Designing a nanobody against an ABC-type transport auxiliary lipoprotein

The target is an ABC-type transport auxiliary lipoprotein component domain-containing protein from Pseudomonadaceae.

Target sequence: MAFPRKIMLAAAVLLLAACRSDPIQFHTLSPTSTSAQSASAVQRGNVEVQIETISIPPQVDRQQIVVRQSDSSLAILEGHWWGASLVDEMRSALAQQLPDQGAARKVSVRLDVQRLDSLPGQYALIDVNWRLRDLDTDARPLLYCRSRLQTAAGVSIDEIVIAHQQNLRQLAAEITQAASNTAWRCSSSS

Starting nanobody, numbered sequentially: QVQLVESGGGLVQAGASLRLSCAASGSFSSSPLYVMGWYRQAPGKQRELVAAILTIYGEENYADSVKGRFTISRDRAKNMVYLQMNSLKPEDTAVYYCNFGNYIDSKFILSWGQGTQVTVSS

Computed backbone of the complex, before any changes:
């Protein structure tokens, strides 16, 4: 028995469609929220904070989101990507939370991220060394601080990303508090 | 794909206990690293995490609102996850969903159940 050409062509199209991979889901660290938490961070001081550089661990320095599966294993998710480079995502997210205008004092911050862990169903973690420089005077020494921030997260990748957003909000608050502290001291944790 | 069926919901008085069960069936990844969880959604509210368990290590995660009252557990041999809910409050009224996340071919696949209603009257 010979199949009609239309049936054979339809079968070929169905087979090609069955081989499609799922679309990549893109994620961002920059929420669209104008929440009171963002306003509270800006209200903490009369300072302007500029970001110098952000460095991140090589194992997460990629567009794909990296999750920790165990003590010894990572998964590089081919279906879940950052919207831009991870450094650019972090820069944009922190810049939205840091005070940026009308300040009596200007400071810059360098961030050296030591760990960035994503554990679906458990938590998101950032462990970061950061350094403040007073841009208005040479009389103050460099201020060296460390933040280790952990936010509980649900099982989805979206929830992990939201947990990282919370960690960055808290990091921005700690940087702002240290920058506006007249004693030129780190604000809290680690 | 994993198919999930919740059971054990119902109407109870404040202070009572319920135990929810979730049966998982279908094609499983042979990966030993996956997570199971319970979420809930009250009318007009966003779905929220209640509890999760990392199946290989047994590490548990609870929402602050349920710590000390709810306990998540699993039976790996039967592909079951449970939620023991003690000291129930009217605020616990919601549809409860179980879920299952696993890694297949560098993809994180998340499956959801249909939900079971829990109603706690004052």
């Amino acid at each position: 028995m010979a199949f009609p050409r239309k049936i054979m062509l339809a079968a070929a199209v169905l087979l090609l469609a069955a081989c499609r991979s799922d679309p990549i889901q893109f994620h961002t660290l920059s929420p669209t929220s104008t929440s009171a938490q963002s306003a509270s961070a800006v209200q903490r001081g009369n300072v302007e904070v500029q970001i110098e550089t952000i460095s991140i661990p090589p194992q997460v320095d990629r567009q794909q989101i990296v999750v920790r599966q165990s003590d010894s294993s990572l998964a590089i998710l081919e279906g879940h990507w950052w919207g831009a480079s991870l450094v650019d995502e972090m820069r944009s997210a922190l810049a939205q939370q840091l005070p940026d205008q009308g300040a009596a004092r200007k400071v810059s911050v360098r961030l050296d991220v030591q760990r960035l862990d994503s554990l679906p169903g458990q938590y998101a973690l950032i462990d970061v060394n950061w350094r403040l420089r007073d841009l208005d005077t040479d009389a103050r020494p460099l201020l060296y601080c460390r933040s280790r921030l952990q936010t509980a997260a649900g099982v989805s990748i979206d929830e992990i990303v939201i947990a990282h957003q919370q960690n960055l909000r808290q990091l921005a608050a700690e940087i702002t508090q240290a920058a506006s502290n007249t004693a030129w001291r780190c604000s809290s944790s680690s | 794909q994993v198919q999930l069926v919740e059971s054990g919901g119902g109407l109870v008085q404040a202070g009572a206990s319920l135990r929810l069960s979730c049966a998982a069936s279908g094609s499983f990844s042979s990966s030993p690293l996956y997570v199971m969880g319970w979420y809930r959604q009250a009318p007009g509210k966003q779905r929220e995490l209640v509890a999760a368990i990392l199946t290989i290590y047994g590490e548990e995660n609870y929402a602050d609102s349920v710590k000390g009252r709810f306990t998540i557990s699993r039976d790996r041999a039967k592909n079951m996850v449970y939620l023991q809910m003690n000291s129930l409050k009217p605020e616990d009224t919601a549809v409860y969903y179980c879920n299952f996340g696993n890694y297949i071919d560098s993809k994180f696949i998340l499956s959801w159940g249909q939900g079971t209603q829990v109603t706690v009257s004052s």

All structures and outcomes here are computed, and no affinity measurement backs them.

1. What do the nanobody mutations V35A and F108Y do, when Val35 in CDR1 touches target Val155 and Phe108 in CDR3 lies against target Leu77, Pro120, Val155 and Ile157? Predicted binding is stronger, and both are kept. Ala35 still reaches Val155, while Tyr108 retains most of the hydrophobic contacts and hydrogen-bonds to the Val155 backbone. Either that bond or the smaller Ala35 could be responsible.

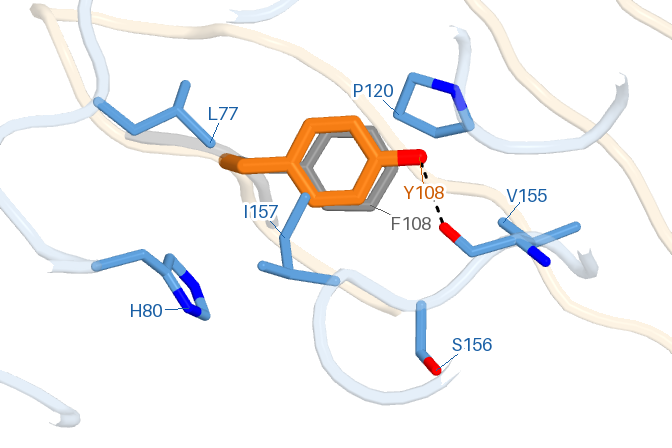
F108Y is shown near target Leu77, Pro120, Val155 and Ile157, with the old side chain gray, the new one orange and target residues blue. These views use one predicted model apiece and draw its polar contacts as dashes; only those that persist from model to model count as bonds in the text.

2. How do P32K, N61S and S106G fare, given that Pro32 touches target Gln69, Asn61 in CDR2 bonds to the target's Gly121 and Ala153 backbones, and Ser106 pairs backbones with target Glu78? The calculation disfavors this mutant. Lys32 finds no steady partner, Ser61 bonds only to Gly121, and Gly106 keeps the pairing but loses its packing. These small losses probably add up.

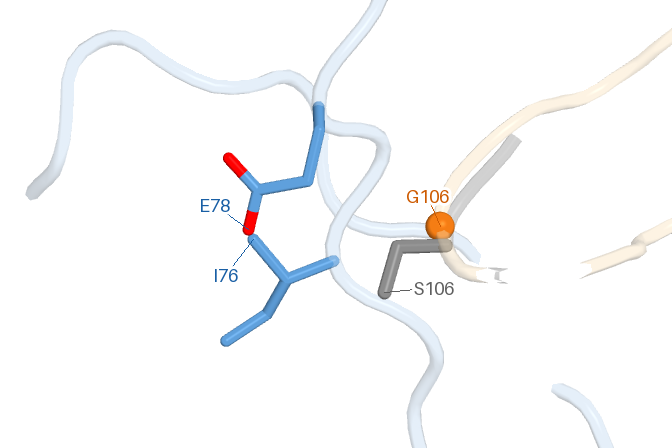
S106G is shown beside target Ile76 and Glu78.

3. Tyr103 in CDR3 rests on target Ala75 and Leu77 and bonds to the Ile76 backbone, much as Tyr108 bonds to target Val155; what if Y103F and Y108F remove both hydroxyls? The pair is predicted to be harmless but brings no gain, so the tyrosines stay. Phe103 adds contacts with target Val67 and Gln69, and Phe108 packs against Val155, perhaps offsetting the lost hydrogen bonds.

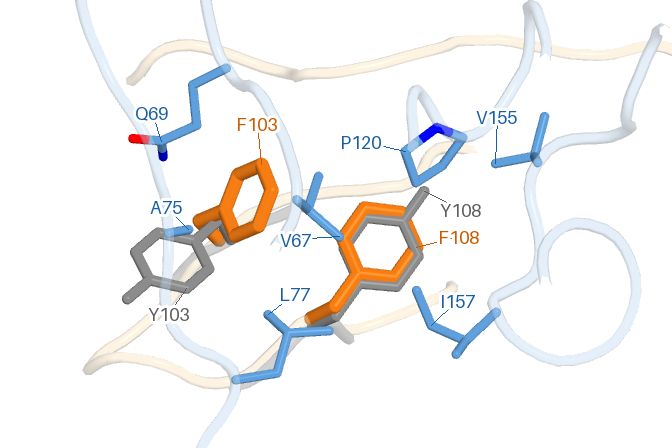
Y108F and Y103F are shown among target Val67, Gln69, Leu77, Pro120 and Val155.

4. Tyr34 has no steady partner, Ile56 grazes target Gln69, and Tyr57 touches target Ser70 and bonds to the Asp71 backbone; what follows from Y34I, I56E and Y57S? The modelled interaction gets stronger, and all three are carried forward. Ile34 meets target Val67, Gln69 and Pro120, Glu56 hydrogen-bonds to target Ser73, and Ser57 pairs backbones with Gln69. Branched hydrocarbon plausibly suits the Val67 and Pro120 patch, and polar groups the serine-bearing edge.

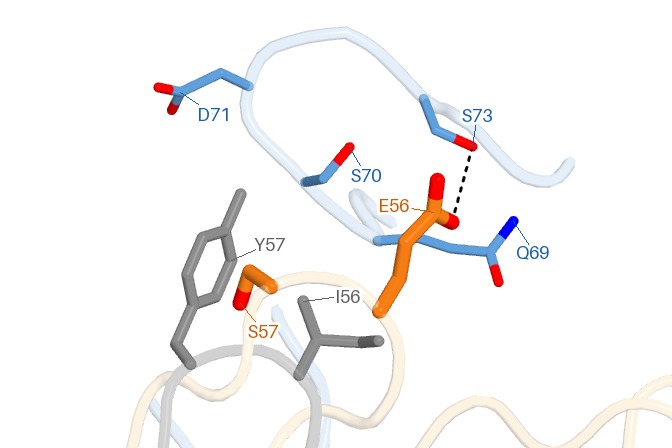
Y57S and I56E are shown near target Gln69, Ser70, Asp71 and Ser73.

5. What happens with L54Q and N61F, where Leu54 in CDR2 contacts target Gln69, Leu119 and Gln122, and Asn61 bonds to target Gly121 and Gln122? Predicted binding is essentially unchanged, and neither is adopted. Gln54 bonds to the Gln69 backbone, while Phe61 packs against target Ala152. Trading packing for a hydrogen bond at one site, and the reverse at the other, may even out.

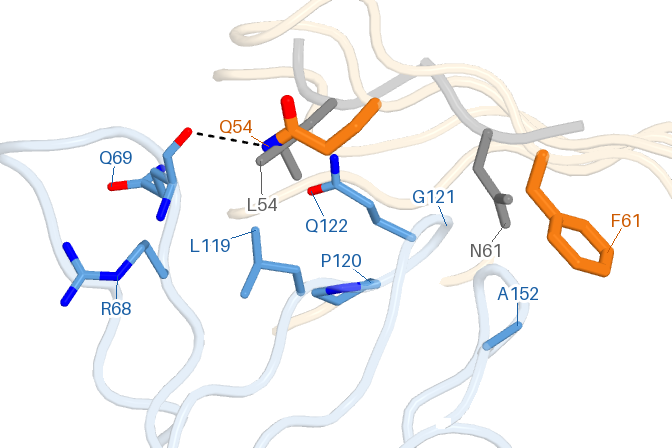
L54Q and N61F are shown with target Gln69, Leu119, Gly121, Gln122 and Ala152.

6. What about L33I, L54I and Y108F, which alter a glancing contact with target Gln69, the Leu54 packing and the hydroxyl bonded to target Val155? This mutant is inferior by the score. Ile33 has no steady contact, Ile54 touches only target Gly121 and Gln122, and Phe108 loses the hydroxyl's bond. Binder Ile34 also leaves target Gln69 and Pro120. Since Phe108 was tolerated in mutant 3, the new isoleucines may contribute.

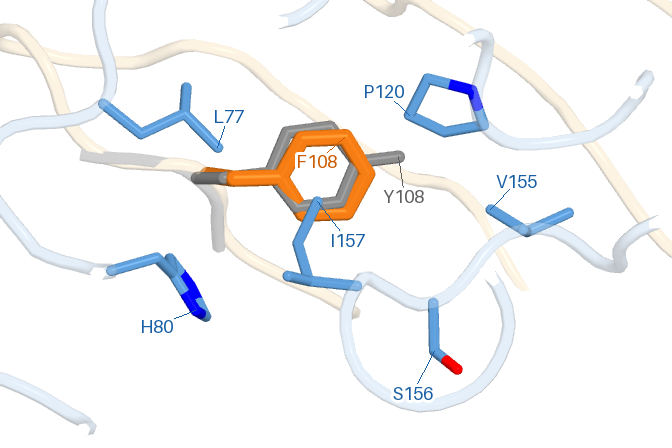
Y108F is shown among target Leu77, His80, Pro120, Val155 and Ile157.

7. In CDR3, Gly101 brushes target Val155, Tyr103 covers target Ala75 and Leu77, and Leu110 lies on target Val155 and Ser156; how do G101Y, Y103L and L110A change things? Predicted binding is weaker. Tyr101 reaches Val155 and Ser156, but Ala110 lets go of them, and Leu103 only skims its partners and loses the bond to target Ile76. One added ring apparently cannot replace the contacts of two shortened side chains.

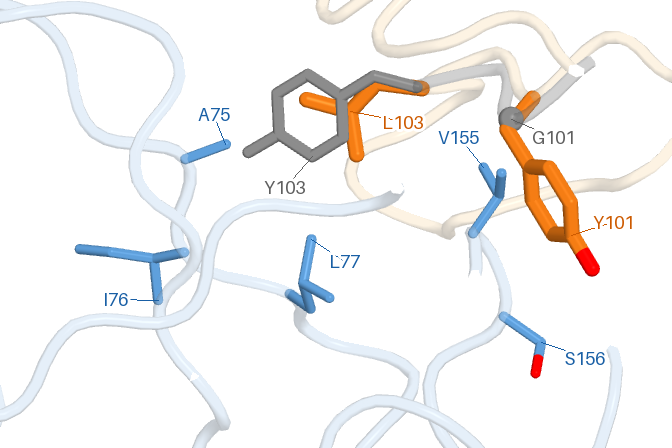
Y103L and G101Y are shown near target Ala75, Leu77, Val155 and Ser156.

8. What results from N61I, S106N and Y108T, which replace the binder's partners for target Gly121, Glu78 and the hydrophobic patch around Leu77? The calculation strongly disfavors them. No reliable pose emerges, so contacts cannot explain the result. Threonine is much smaller than tyrosine, making poor coverage of the patch one possibility.

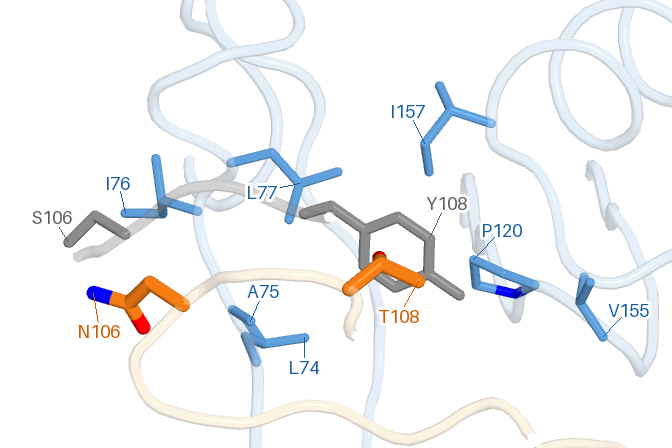
Y108T and S106N are shown with target Ile76, Leu77, Pro120, Val155 and Ile157.

9. With Asn99 against target Val155 and Tyr103 bonded to target Ile76, what do N99Y and Y103F bring? They are predicted to be very harmful. Tyr99 still touches Val155, and Phe103 packs against target Ala75, Ile76 and Leu77, but binder Ala35 loses target Pro120 and framework Tyr39 loses its packing on target Glu159. Phe103 was tolerated in mutant 3, so suspicion falls on Tyr99, which may disturb its neighbours.

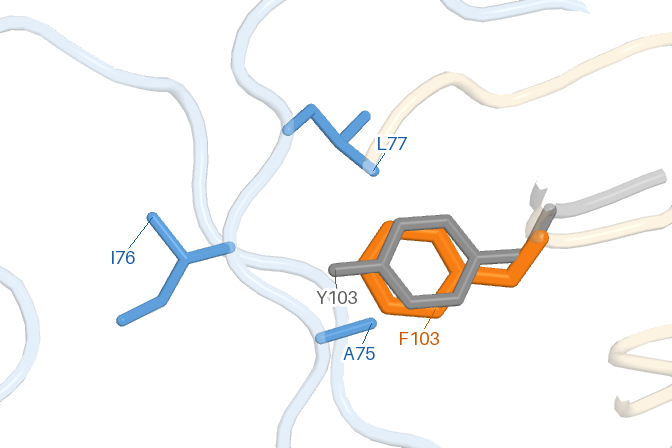
Y103F is shown beside target Ala75, Ile76 and Leu77.

10. Leu54 and Glu60 both reach target Gln122, the latter only just, and Tyr108 covers the hydrophobic patch; where do L54F, E60Q and Y108W lead? The modelled interaction gets weaker. Phe54 retains only Gln122, and Gln60 has no steady partner. Trp108 keeps target Leu77, Pro120, Ile157 and the Val155 hydrogen bond, but loses packing on Val155 and a backbone bond to His80. The larger rings may fit less closely.

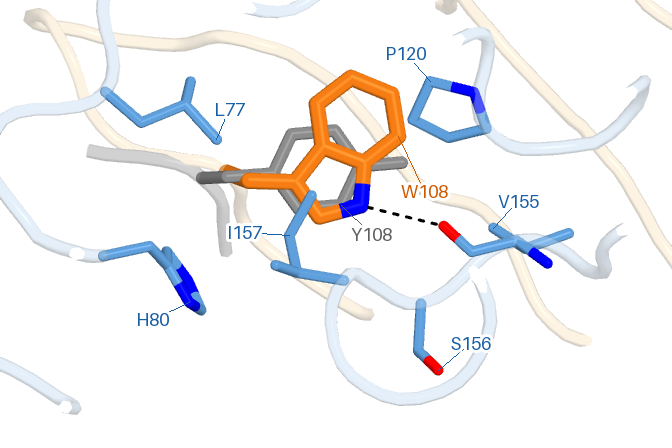
Y108W is shown among target Leu77, His80, Pro120, Val155 and Ile157.

11. How does the binder respond to L54T, N99M and G101T, at the leucine beside target Gln69 and two positions facing target Val155? Predicted binding is much weaker. Thr54 touches only target Gln122, while Met99 and Thr101 both pack against Val155. Binder Ala35 again loses target Pro120, as in mutant 9, hinting that extra bulk near Val155 is poorly accommodated.

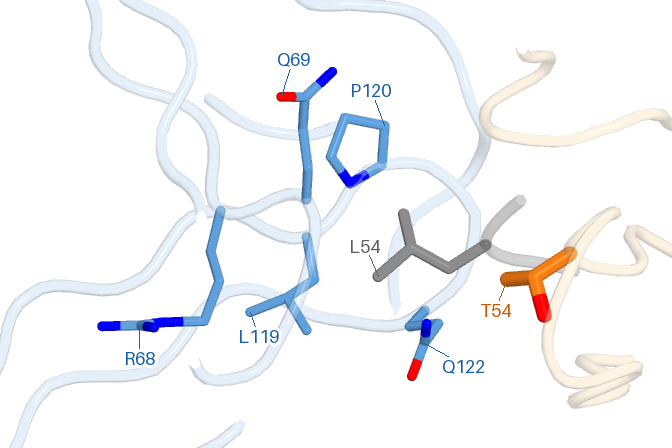
L54T is shown near target Gln69, Leu119, Pro120 and Gln122.

12. What comes of I34M, L54F and Y108S, when Ile34 and Tyr108 both touch target Pro120 and Leu54 touches neighbouring Leu119? The mutant is far inferior by the score. The pose shifts, Met34 and Ser108 make no steady contacts, and Phe54 holds only target Gln69. Losing both side chains' grip around Pro120 probably unseats the binder.

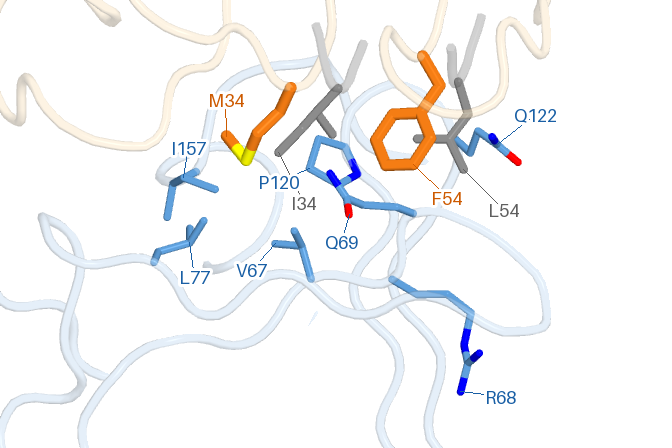
L54F and I34M are shown with target Val67, Gln69, Pro120 and Gln122.

13. Ser106 pairs with target Glu78, Lys107 grazes target Asp22 and Gly79, and Tyr108 sits on the hydrophobic patch; what if they change through S106W, K107F and Y108Q? The modelled interaction gets far weaker. Trp106 touches target Pro23 instead of Glu78, and Phe107 and Gln108 find no lasting partners. Rings at neighbouring positions seem unable to substitute for one at 108.

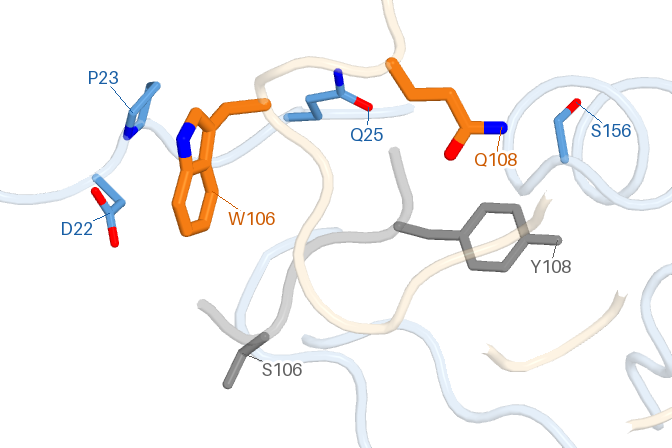
Y108Q and S106W are shown near target Asp22, Pro23, Gln25 and Ser156, with the old binder laid onto the new pose.

14. What is the effect of L54S, G101R and Y103F, which replace residues contacting target Leu119, Val155 and Ile76, respectively? This mutant is heavily disfavored by the calculation. It yields no dependable pose, leaving the cause uncertain. A long, charged arginine beside hydrophobic Val155 is a candidate, since mutants 7 and 11 also enlarged Gly101 and lost ground.

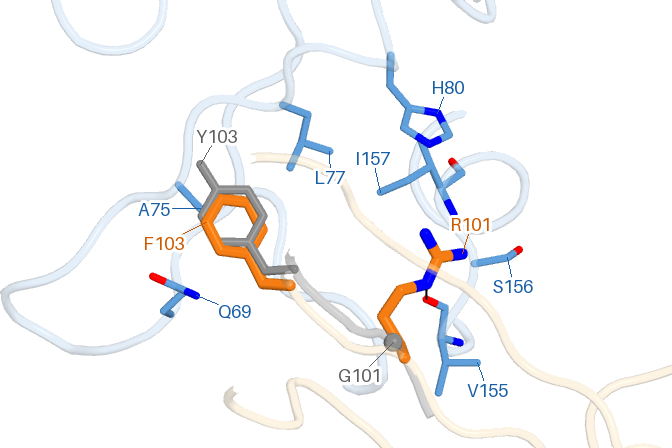
Y103F and G101R are shown with target Ala75, Leu77, Val155 and Ser156.

15. Pro32 now has no steady contact, Leu54 lies against target Gln69, Leu119 and Gln122, and Glu60 brushes Gln122; how do P32I, L54G and E60S compare with the best design so far? They are predicted to be helpful, and all are kept. The new residues make little or no contact themselves, but binder Ile53 now pairs backbones with target Gly121, and Ser57 bonds to Gln122. Glycine may let CDR2 settle closer, though its contribution is not isolated.

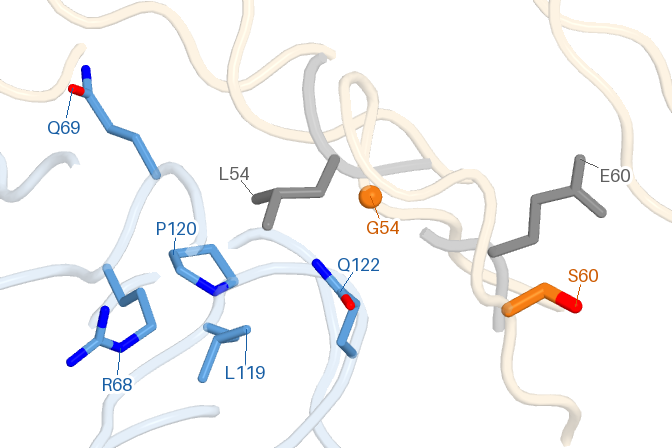
L54G and E60S are shown near target Gln69, Leu119, Pro120 and Gln122.

16. Gly37 grazes target Val155, Asn99 packs against it, and Tyr108 bonds to its backbone; what do G37N, N99A and Y108M do? Predicted binding is far weaker. Asn37 gains a bond to target Gly121, but Ala99 hardly reaches Val155, and Met108 loses target Leu77, Ile157 and the hydrogen bond. Binder Ile34 also leaves target Val67 and Pro120. The thinner hydrophobic cover probably outweighs the new bond.

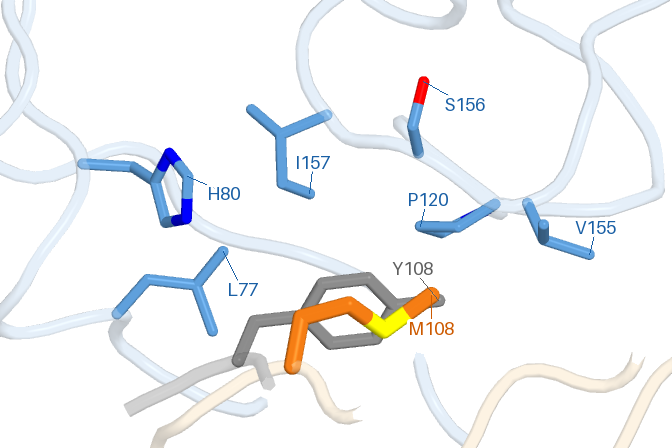
Y108M is shown among target Leu77, Pro120, Val155 and Ile157.

The best design overall is mutant 15, which combines P32I, Y34I, V35A, L54G, I56E, Y57S, E60S and F108Y. It is far superior to the start by the score, and its interface is predicted with confidence.

Final sequence: QVQLVESGGGLVQAGASLRLSCAASGSFSSSILIAMGWYRQAPGKQRELVAAIGTESGESNYADSVKGRFTISRDRAKNMVYLQMNSLKPEDTAVYYCNFGNYIDSKYILSWGQGTQVTVSS

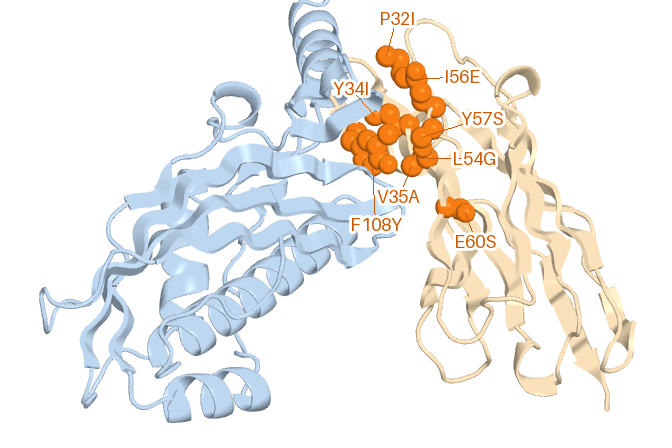
The final complex is shown with the target pale blue, the binder pale orange and side chains that differ from the start as orange spheres.

The predictions favor a binder that covers the target's hydrophobic patch and hydrogen-bonds to the backbone around it. Binder position 108 calls for an aromatic ring against target Leu77, Pro120 and Ile157, and 103 for another against target Ala75 and Leu77. Tyrosine at both adds backbone bonds, though phenylalanine can be tolerated. Binder Ile34, Ala35, Asn99 and Leu110 complete the cover over target Val67, Pro120 and Val155.

Around the patch, the favored design pairs binder Ser106 with target Glu78 and bonds binder Tyr39 to target Val155 and Glu159. In CDR2, glycine at 54 accompanies backbone pairing with target Gly121, while polar residues at 56, 57 and 61 meet target Ser70, Gln122 and nearby backbone. The calculations argue against nonaromatic residues at 108, added bulk at 99 or 101, and shortening 103 and 110 together. Because every mutant carries several mutations, these preferences for individual positions remain inferences.